# A minibinder for an IS200/IS605 family transposase

The target was an IS200/IS605 family transposase from Nitrospira sp.

Target sequence: MGYDTIYHLGWAPKERRWIVREDIRRHLEPVFRQIAEDFGFELVEWGVAKEHVHVFLNCPPRYSIAKGVGILKRISARQVFREYPELKKHLRKHAFWEEGYLVRTVGDAVTAAVVQRYIRYHRHEEHEAKPLKLF

Starting binder: QNYDVTLYIRPIRPDDDPDDPNAKPADQAIARARRILPPEEFRIYERILRDAAAEANGRARVYIFPRPRQ

Predicted structure:
Amino acid sequence: MGYDTIYHLGWAPKERRWIVREDIRRHLEPVFRQIAEDFGFELVEWGVAKEHVHVFLNCPPRYSIAKGVGILKRISARQVFREYPELKKHLRKHAFWEEGYLVRTVGDAVTAAVVQRYIRYHRHEEHEAKPLKLF
Amino acid sequence: QNYDVTLYIRPIRPDDDPDDPNAKPADQAIARARRILPPEEFRIYERILRDAAAEANGRARVYIFPRPRQ
Repeated sequence: MGYDTIYHLGWAPKERRWIVREDIRRHLEPVFRQIAEDFGFELVEWGVAKEHVHVFLNCPPRYSIAKGVGILKRISARQVFREYPELKKHLRKHAFWEEGYLVRTVGDAVTAAVVQRYIRYHRHEEHEAKPLKLF
Repeated sequence: QNYDVTLYIRPIRPDDDPDDPNAKPADQAIARARRILPPEEFRIYERILRDAAAEANGRARVYIFPRPRQ
């Protein structure tokens, strides 16, 4: 049960404007696939829904989900800043992604209400809470 | 046994409300998950939570979003 479980992961950019740029989104696709290949993750599916990344992932037993998320976020942020160095003017070093992530086991569909509660809980005054249908 | 659970896991922030009933350190989140999940699901989420705490040197904050299954 614990291994071979596919996890539904979600996380958001620090500033949504950068992930809506199509060139950045296109750059991220091969970056995530290369990370998965290098570390032996099974990347079942990934995508961007508005301002959030979603990933369906199977990690090999030597990596926790927390470690897998950390690897995906840290390396992809590093590659984005390498390819788009102008972003350093707008974002603090290594802060392309918002801290934190969602995780659940794959089962019945993730609902917009669950995701919206997460967004409202952390983006109260300075950010609009948006319903998010992951995937 | 009748809940779908989504976790939101993040580092502790200086402005966190220590009395927030929905946002707990990982060990308290584990205790809550034990009460609301069937044993097999609890074991999976316990491992996720313990690993998250270890990765953050115990400085992780956890939100548990239970939803009754249909």

All structures and binding outcomes here came from a predictive model, and none was measured experimentally.

## The strand pairing and the second helix

The first mutant carried L7R. In the binder's first strand, L7 made a backbone hydrogen bond with target V103 and packed against its side chain. Predicted affinity fell sharply. The model could not place the mutant with confidence, probably because a long, charged arginine suited this nonpolar contact poorly.

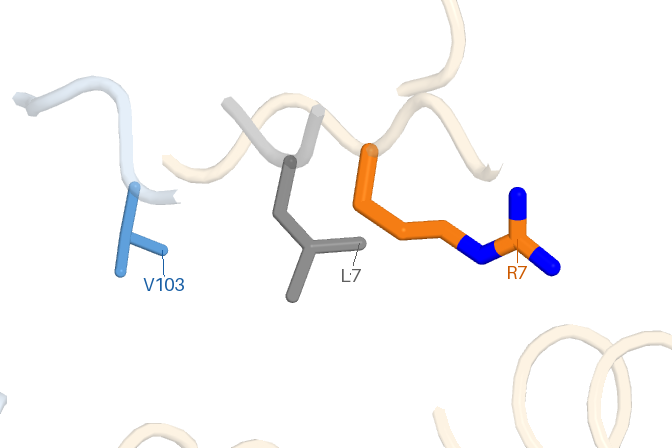
L7R laid onto the earlier pose, with the old side chain in gray, the new one in orange and target V103 in blue. Here and below, any dashes link polar atoms that lie close in one sampled model; only those that persist from model to model count as bonds in the text.

I48V shortened a residue in the binder's second helix that lay against target Y7 and V103. The result was a large fall in predicted affinity. Valine reached the same residues, but the binder shifted and its Y8 gained a hydrogen bond to the backbone of target E99. Isoleucine's extra carbon may have been needed to fill this hydrophobic patch.

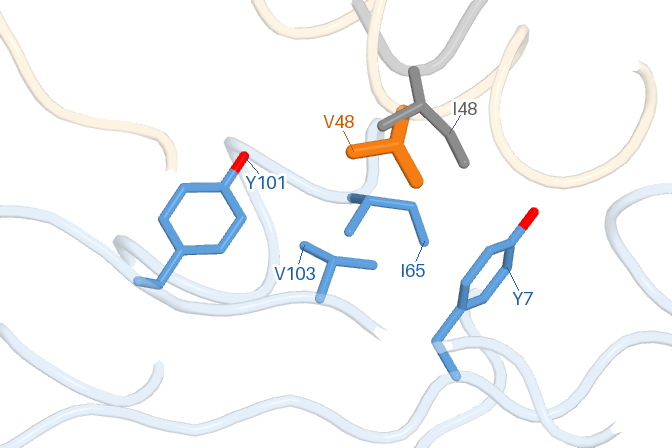
I48V with target Y7, I65, Y101 and V103.

Y45S and Y63N came together. Binder Y45, in the second helix, packed on target T105 and hydrogen-bonded to its backbone, while Y63, in the second strand, packed and hydrogen-bonded with target H122. Predicted affinity fell steeply. S45 only grazed T105, and N63 brushed target Y121. Both side chains were probably too short to replace tyrosine, though their effects could not be separated.

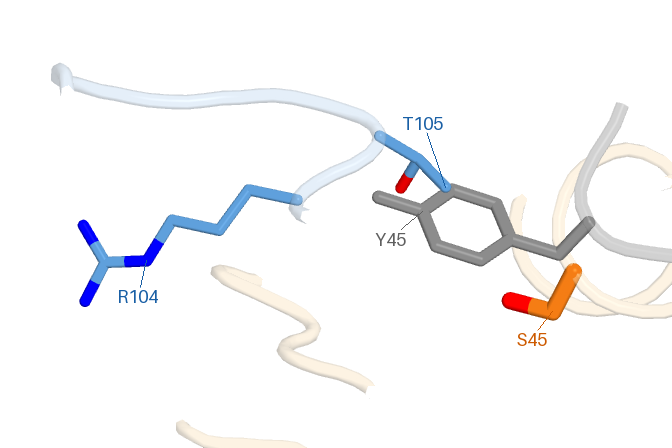
Y45S with target R104 and T105.

## The first helix and the interface margins

I36L altered a residue in the binder's first helix that had no lasting contact with the target. Predicted affinity rose, and this mutant became the best design so far. Leucine made no steady contact either, so any benefit was presumably indirect, perhaps from its greater preference for helices.

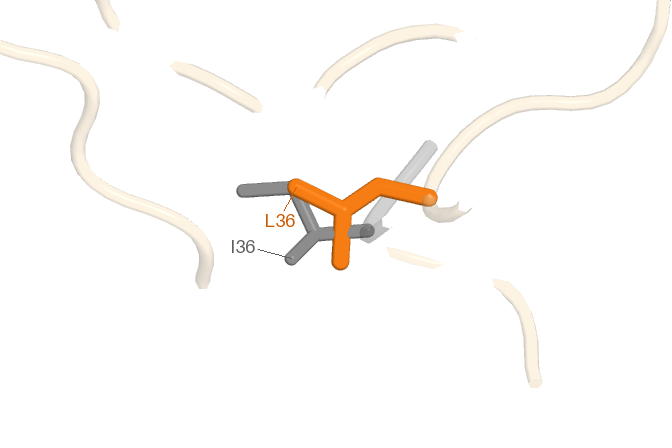
I36L, with no target residue near enough to draw.

On that background, T6D changed a first-strand threonine that rested on target L102 and hydrogen-bonded to R104. Predicted affinity fell a long way. Aspartate kept the L102 contact, formed a salt bridge with R104 and hydrogen-bonded to target Y118, while the pose moved and binder D4 and N22 gained contacts. Those additions did not explain the loss. Aspartate favors strands much less than threonine and is costly to bury, which may have outweighed them.

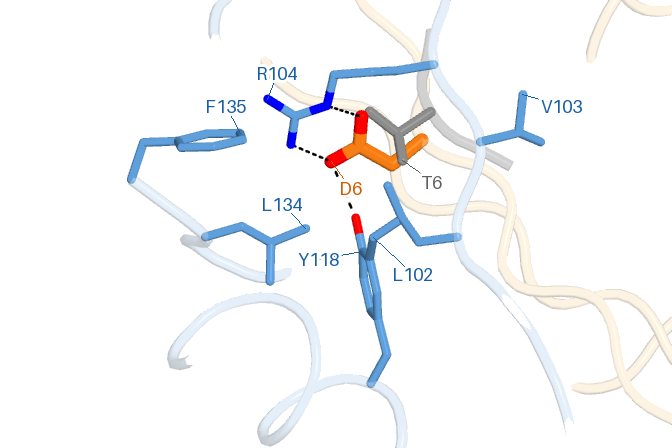
T6D with target residues including L102, R104 and Y118.

The next mutant combined D4N and Y45K. Binder D4, in the first strand, had no steady partner, whereas Y45 packed and hydrogen-bonded with target T105. There was a large fall in predicted affinity. N4 skimmed target R104 and D108, and K45 lay on T105 without the hydrogen bonds. The binder shifted, and its P11 left target E99. Losing the tyrosine was a plausible cause, but it was not tested alone.

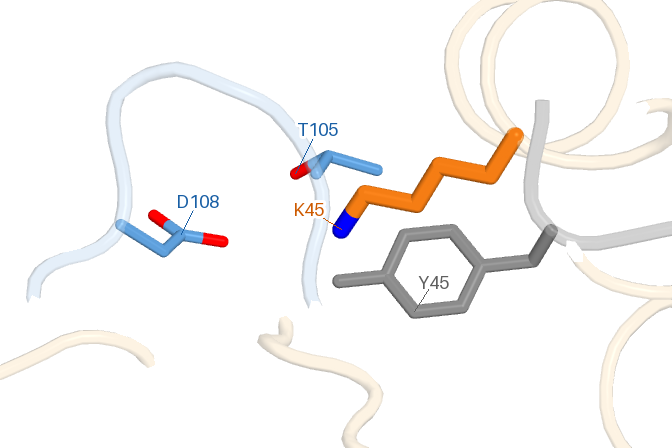
Y45K with target T105 and D108, the old binder laid onto the new pose.

R10Y replaced a first-strand arginine that lightly touched target E99, G100 and H122. Predicted affinity fell. Tyrosine packed on H122, but it removed a positive charge near the acidic E99, which may have mattered more than the added packing.

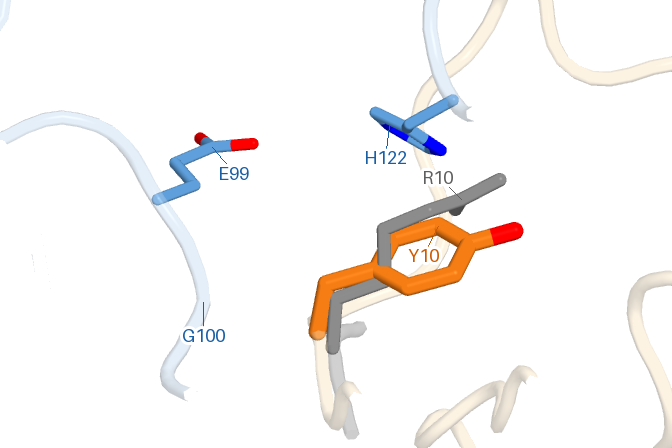
R10Y with target E99, G100 and H122.

R69F changed a loop residue near the binder's C-terminus that had no consistent target contact. Predicted affinity fell markedly. Phenylalanine found no partner either, and the pose shifted. Binder R10 engaged target H122 and binder K24 reached target F135, while Y45 lost a hydrogen bond to target T105. The contacts left it unclear why this change mattered so much.

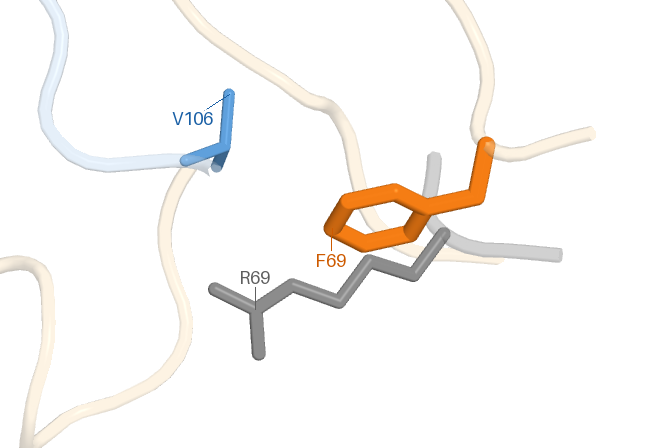
R69F with target V106.

In the binder's second helix, R47H replaced an arginine that just brushed target P61. This mutant showed a steep fall in predicted affinity. Histidine grazed target Y7 instead, and binder T6, N22 and F65 picked up contacts with target Y118 or Y121. The contacts offered no clear explanation, though histidine's weaker preference for helices could have contributed.

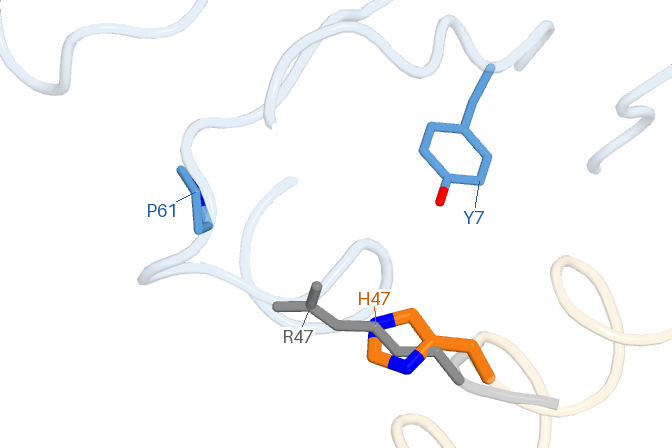
R47H with target Y7 and P61.

## The strands and their neighbors

D4W and R10L were made together in the binder's first strand. D4 had no regular partner, and R10 lay loosely by target E99, G100 and H122. Predicted affinity fell heavily. W4 hardly reached target R104, and L10 packed on G100. In the shifted pose, binder Y8 lost G100 and Y45 lost a hydrogen bond to target T105. As with R10Y, removing the positive charge may have hurt, but the tryptophan could also have been responsible.

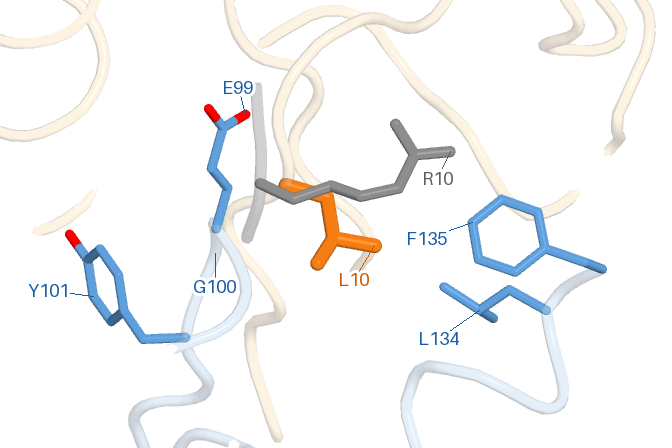
R10L with target residues including E99, G100 and Y101, the old binder laid onto the new pose.

R67E reversed the charge of a residue in the binder's second strand that made no steady target contact. Predicted affinity stayed about level, and the change was not kept. Glutamate also remained free of the target. The pose moved and binder Y45 lost a hydrogen bond to target T105, suggesting that this loss alone need not be costly.

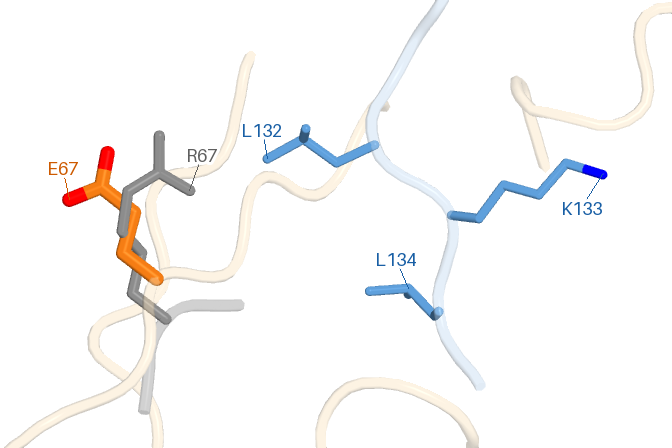
R67E with target L132, K133 and L134.

L7A was paired with D15M. Binder L7 held target V103 through both backbone and side chain, while the loop residue D15 had no stable contact. Predicted affinity fell substantially. A7 kept the backbone hydrogen bond but lost the packing, and M15 found no partner. The binder moved, pairing its V5 with target T105 and bringing L37 against it, while Y45 lost its hydrogen bonds there and I44 left target T5. Together with L7R, this suggested that position 7 needed nonpolar bulk, although D15M may have contributed.

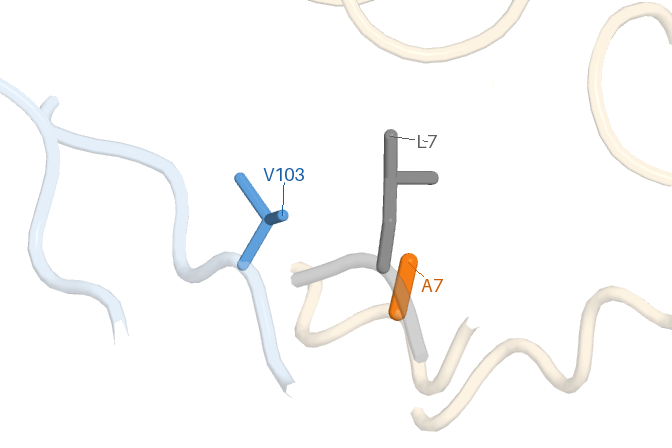
L7A with target V103.

D4Y and Y45R again changed the binder's unengaged D4 and the tyrosine that packed and hydrogen-bonded with target T105. The fall in predicted affinity was large. Y4 packed on target V106, G107 and F135, and R45 touched T105 without hydrogen bonding. The pose shifted, giving binder V5, L49 and A52 new contacts, but binder R13 lost its salt bridge to target E98, and I44 left target T5 and Y7. Either change could have driven this rearrangement, in which new contacts apparently failed to make up for the old ones.

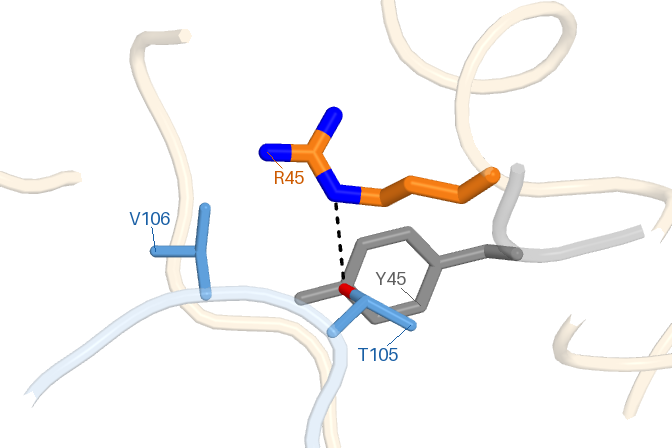
Y45R with target T105 and V106, the old binder laid onto the new pose.

Y8F came with P25N. In the binder's first strand, Y8 hydrogen-bonded to the backbone of target E99 and packed on G100, Y101, L102, Y118 and H122. P25 sat in a loop without steady target contact. Predicted affinity rose, so both changes joined I36L in the best design so far. F8 kept the packing on G100, Y101 and L102 but gave up the other contacts, and N25 stayed clear of the target. The ring may have seated better without its hydroxyl, or replacing proline may have relaxed the loop. Neither change could be credited alone.

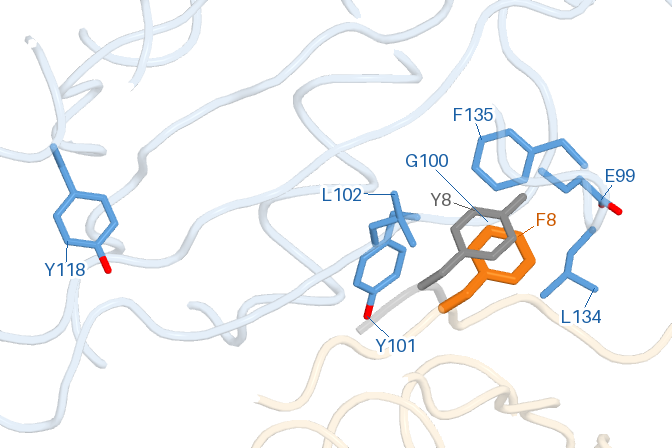
Y8F with target residues including E99, G100, Y101, L102 and Y118.

## Along the second helix

D4N and I44M were then made on the updated design. Binder D4 now grazed target R104, and I44, in the second helix, packed on target Y7 and T105. Predicted affinity barely moved, and neither change was retained. N4 had no steady contact, while M44 kept T105 and traded Y7 for target T5 as the pose shifted. A flexible hydrophobic side chain seemed acceptable here. The result also pointed tentatively to Y45K as the main cause of the earlier loss with D4N.

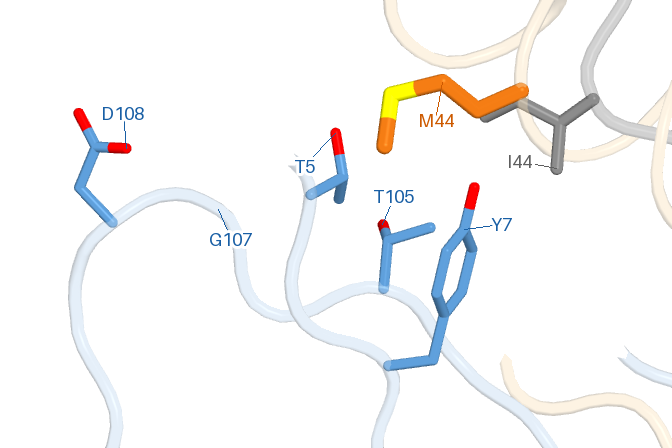
I44M with target residues including T5, Y7 and T105.

D51I replaced a binder aspartate that rested against target S64. A fall in predicted affinity followed. Isoleucine scarcely touched S64, and the binder shifted. Its F8 reached target Y118 and its R13 engaged target H122, but its E55 lost target A66. A branched, nonpolar side chain probably fitted poorly beside the polar serine.

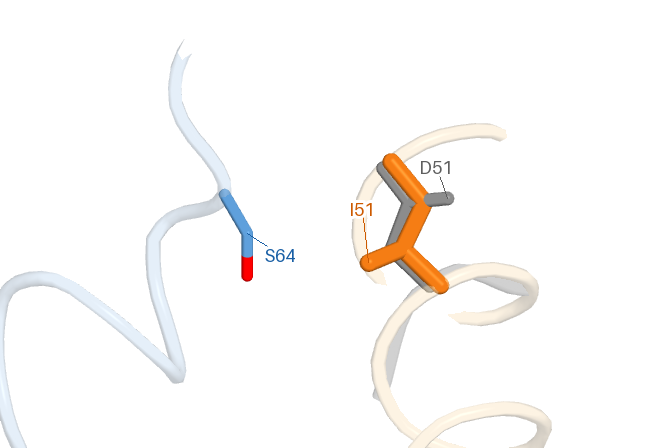
D51I with target S64, the old binder laid onto the new pose.

E40R reversed a charge early in the binder's second helix, where E40 had no lasting target contact. Predicted affinity was essentially unchanged, and the change was dropped. Arginine made no steady contact either, so charge at this position appeared to matter little.

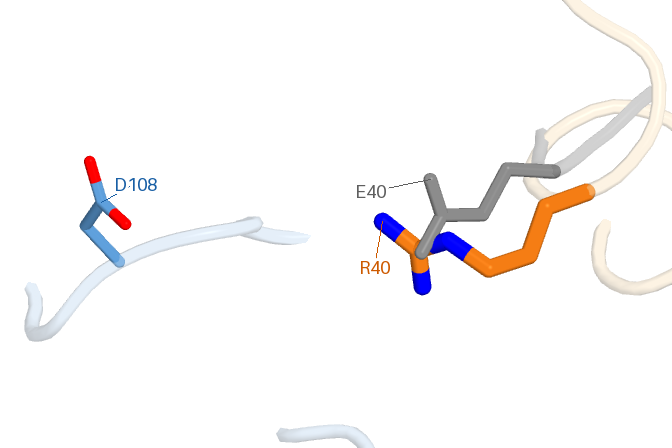
E40R with target D108.

Farther along that helix, E55K replaced a glutamate that packed on target A66 and formed a salt bridge with target K67. Predicted affinity held roughly steady, and the glutamate was kept. In a shifted pose, lysine packed on both residues without the salt bridge. That ion pair may have been worth little, as is common on protein surfaces.

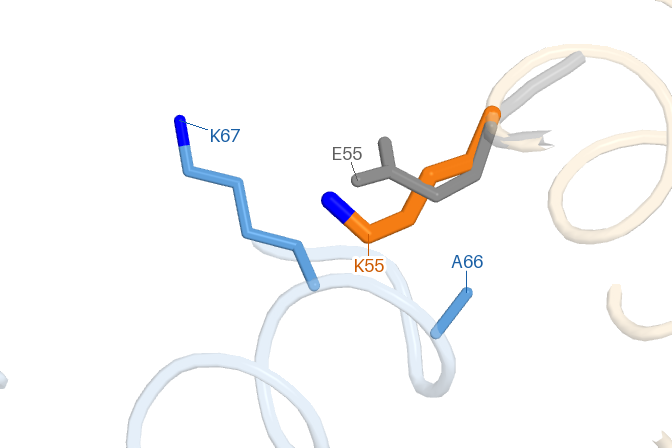
E55K with target A66 and K67, the old binder laid onto the new pose.

## What the target favors

The best design overall carried Y8F, P25N and I36L. Its predicted affinity was far above that of the starting binder, and its interface was modelled with confidence.

Final binder: QNYDVTLFIRPIRPDDDPDDPNAKNADQAIARARRLLPPEEFRIYERILRDAAAEANGRARVYIFPRPRQ

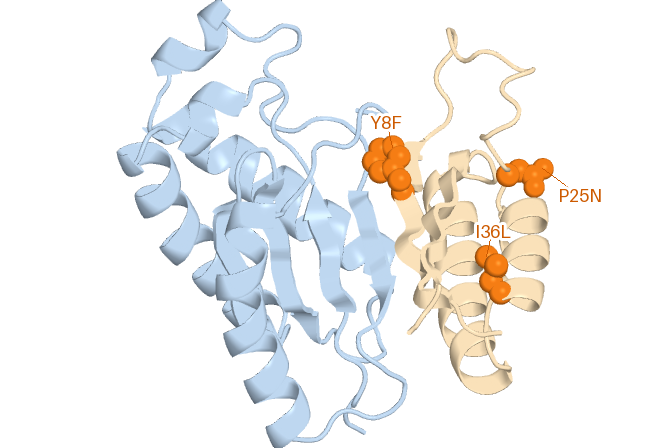
The final complex, with the target in pale blue, the binder in pale orange and the side chains changed from the start as orange spheres.

The predictions favored a binder strand whose L7 and I9 paired through the backbone with target V103 and Y101. Along that strand, they favored threonine at position 6 against target L102, leucine at 7 against V103 and an aromatic ring at 8 over G100, Y101 and L102. Binder R13 formed salt bridges with target E98 and E99, and binder F65 packed on target L134, though neither was varied.

On the second helix, the predictions favored isoleucine at 48 against target Y7 and V103, a hydrophobic residue at 44 beside target T105, and aspartate over isoleucine at 51 by target S64. Tyrosine at 45, hydrogen-bonded to the T105 backbone, also looked important, although it was only replaced alongside other changes. Either charge was tolerated at binder positions 40, 55 and 67.

The predictions argued against shrinking the binder's hydrophobic contacts, putting a charge at position 6 or 7, and replacing R10, R47 or R69 with the residues tried, even though these arginines had little or no contact. Extra contacts alone were a poor guide, since several mutants gained them while their predicted affinity fell.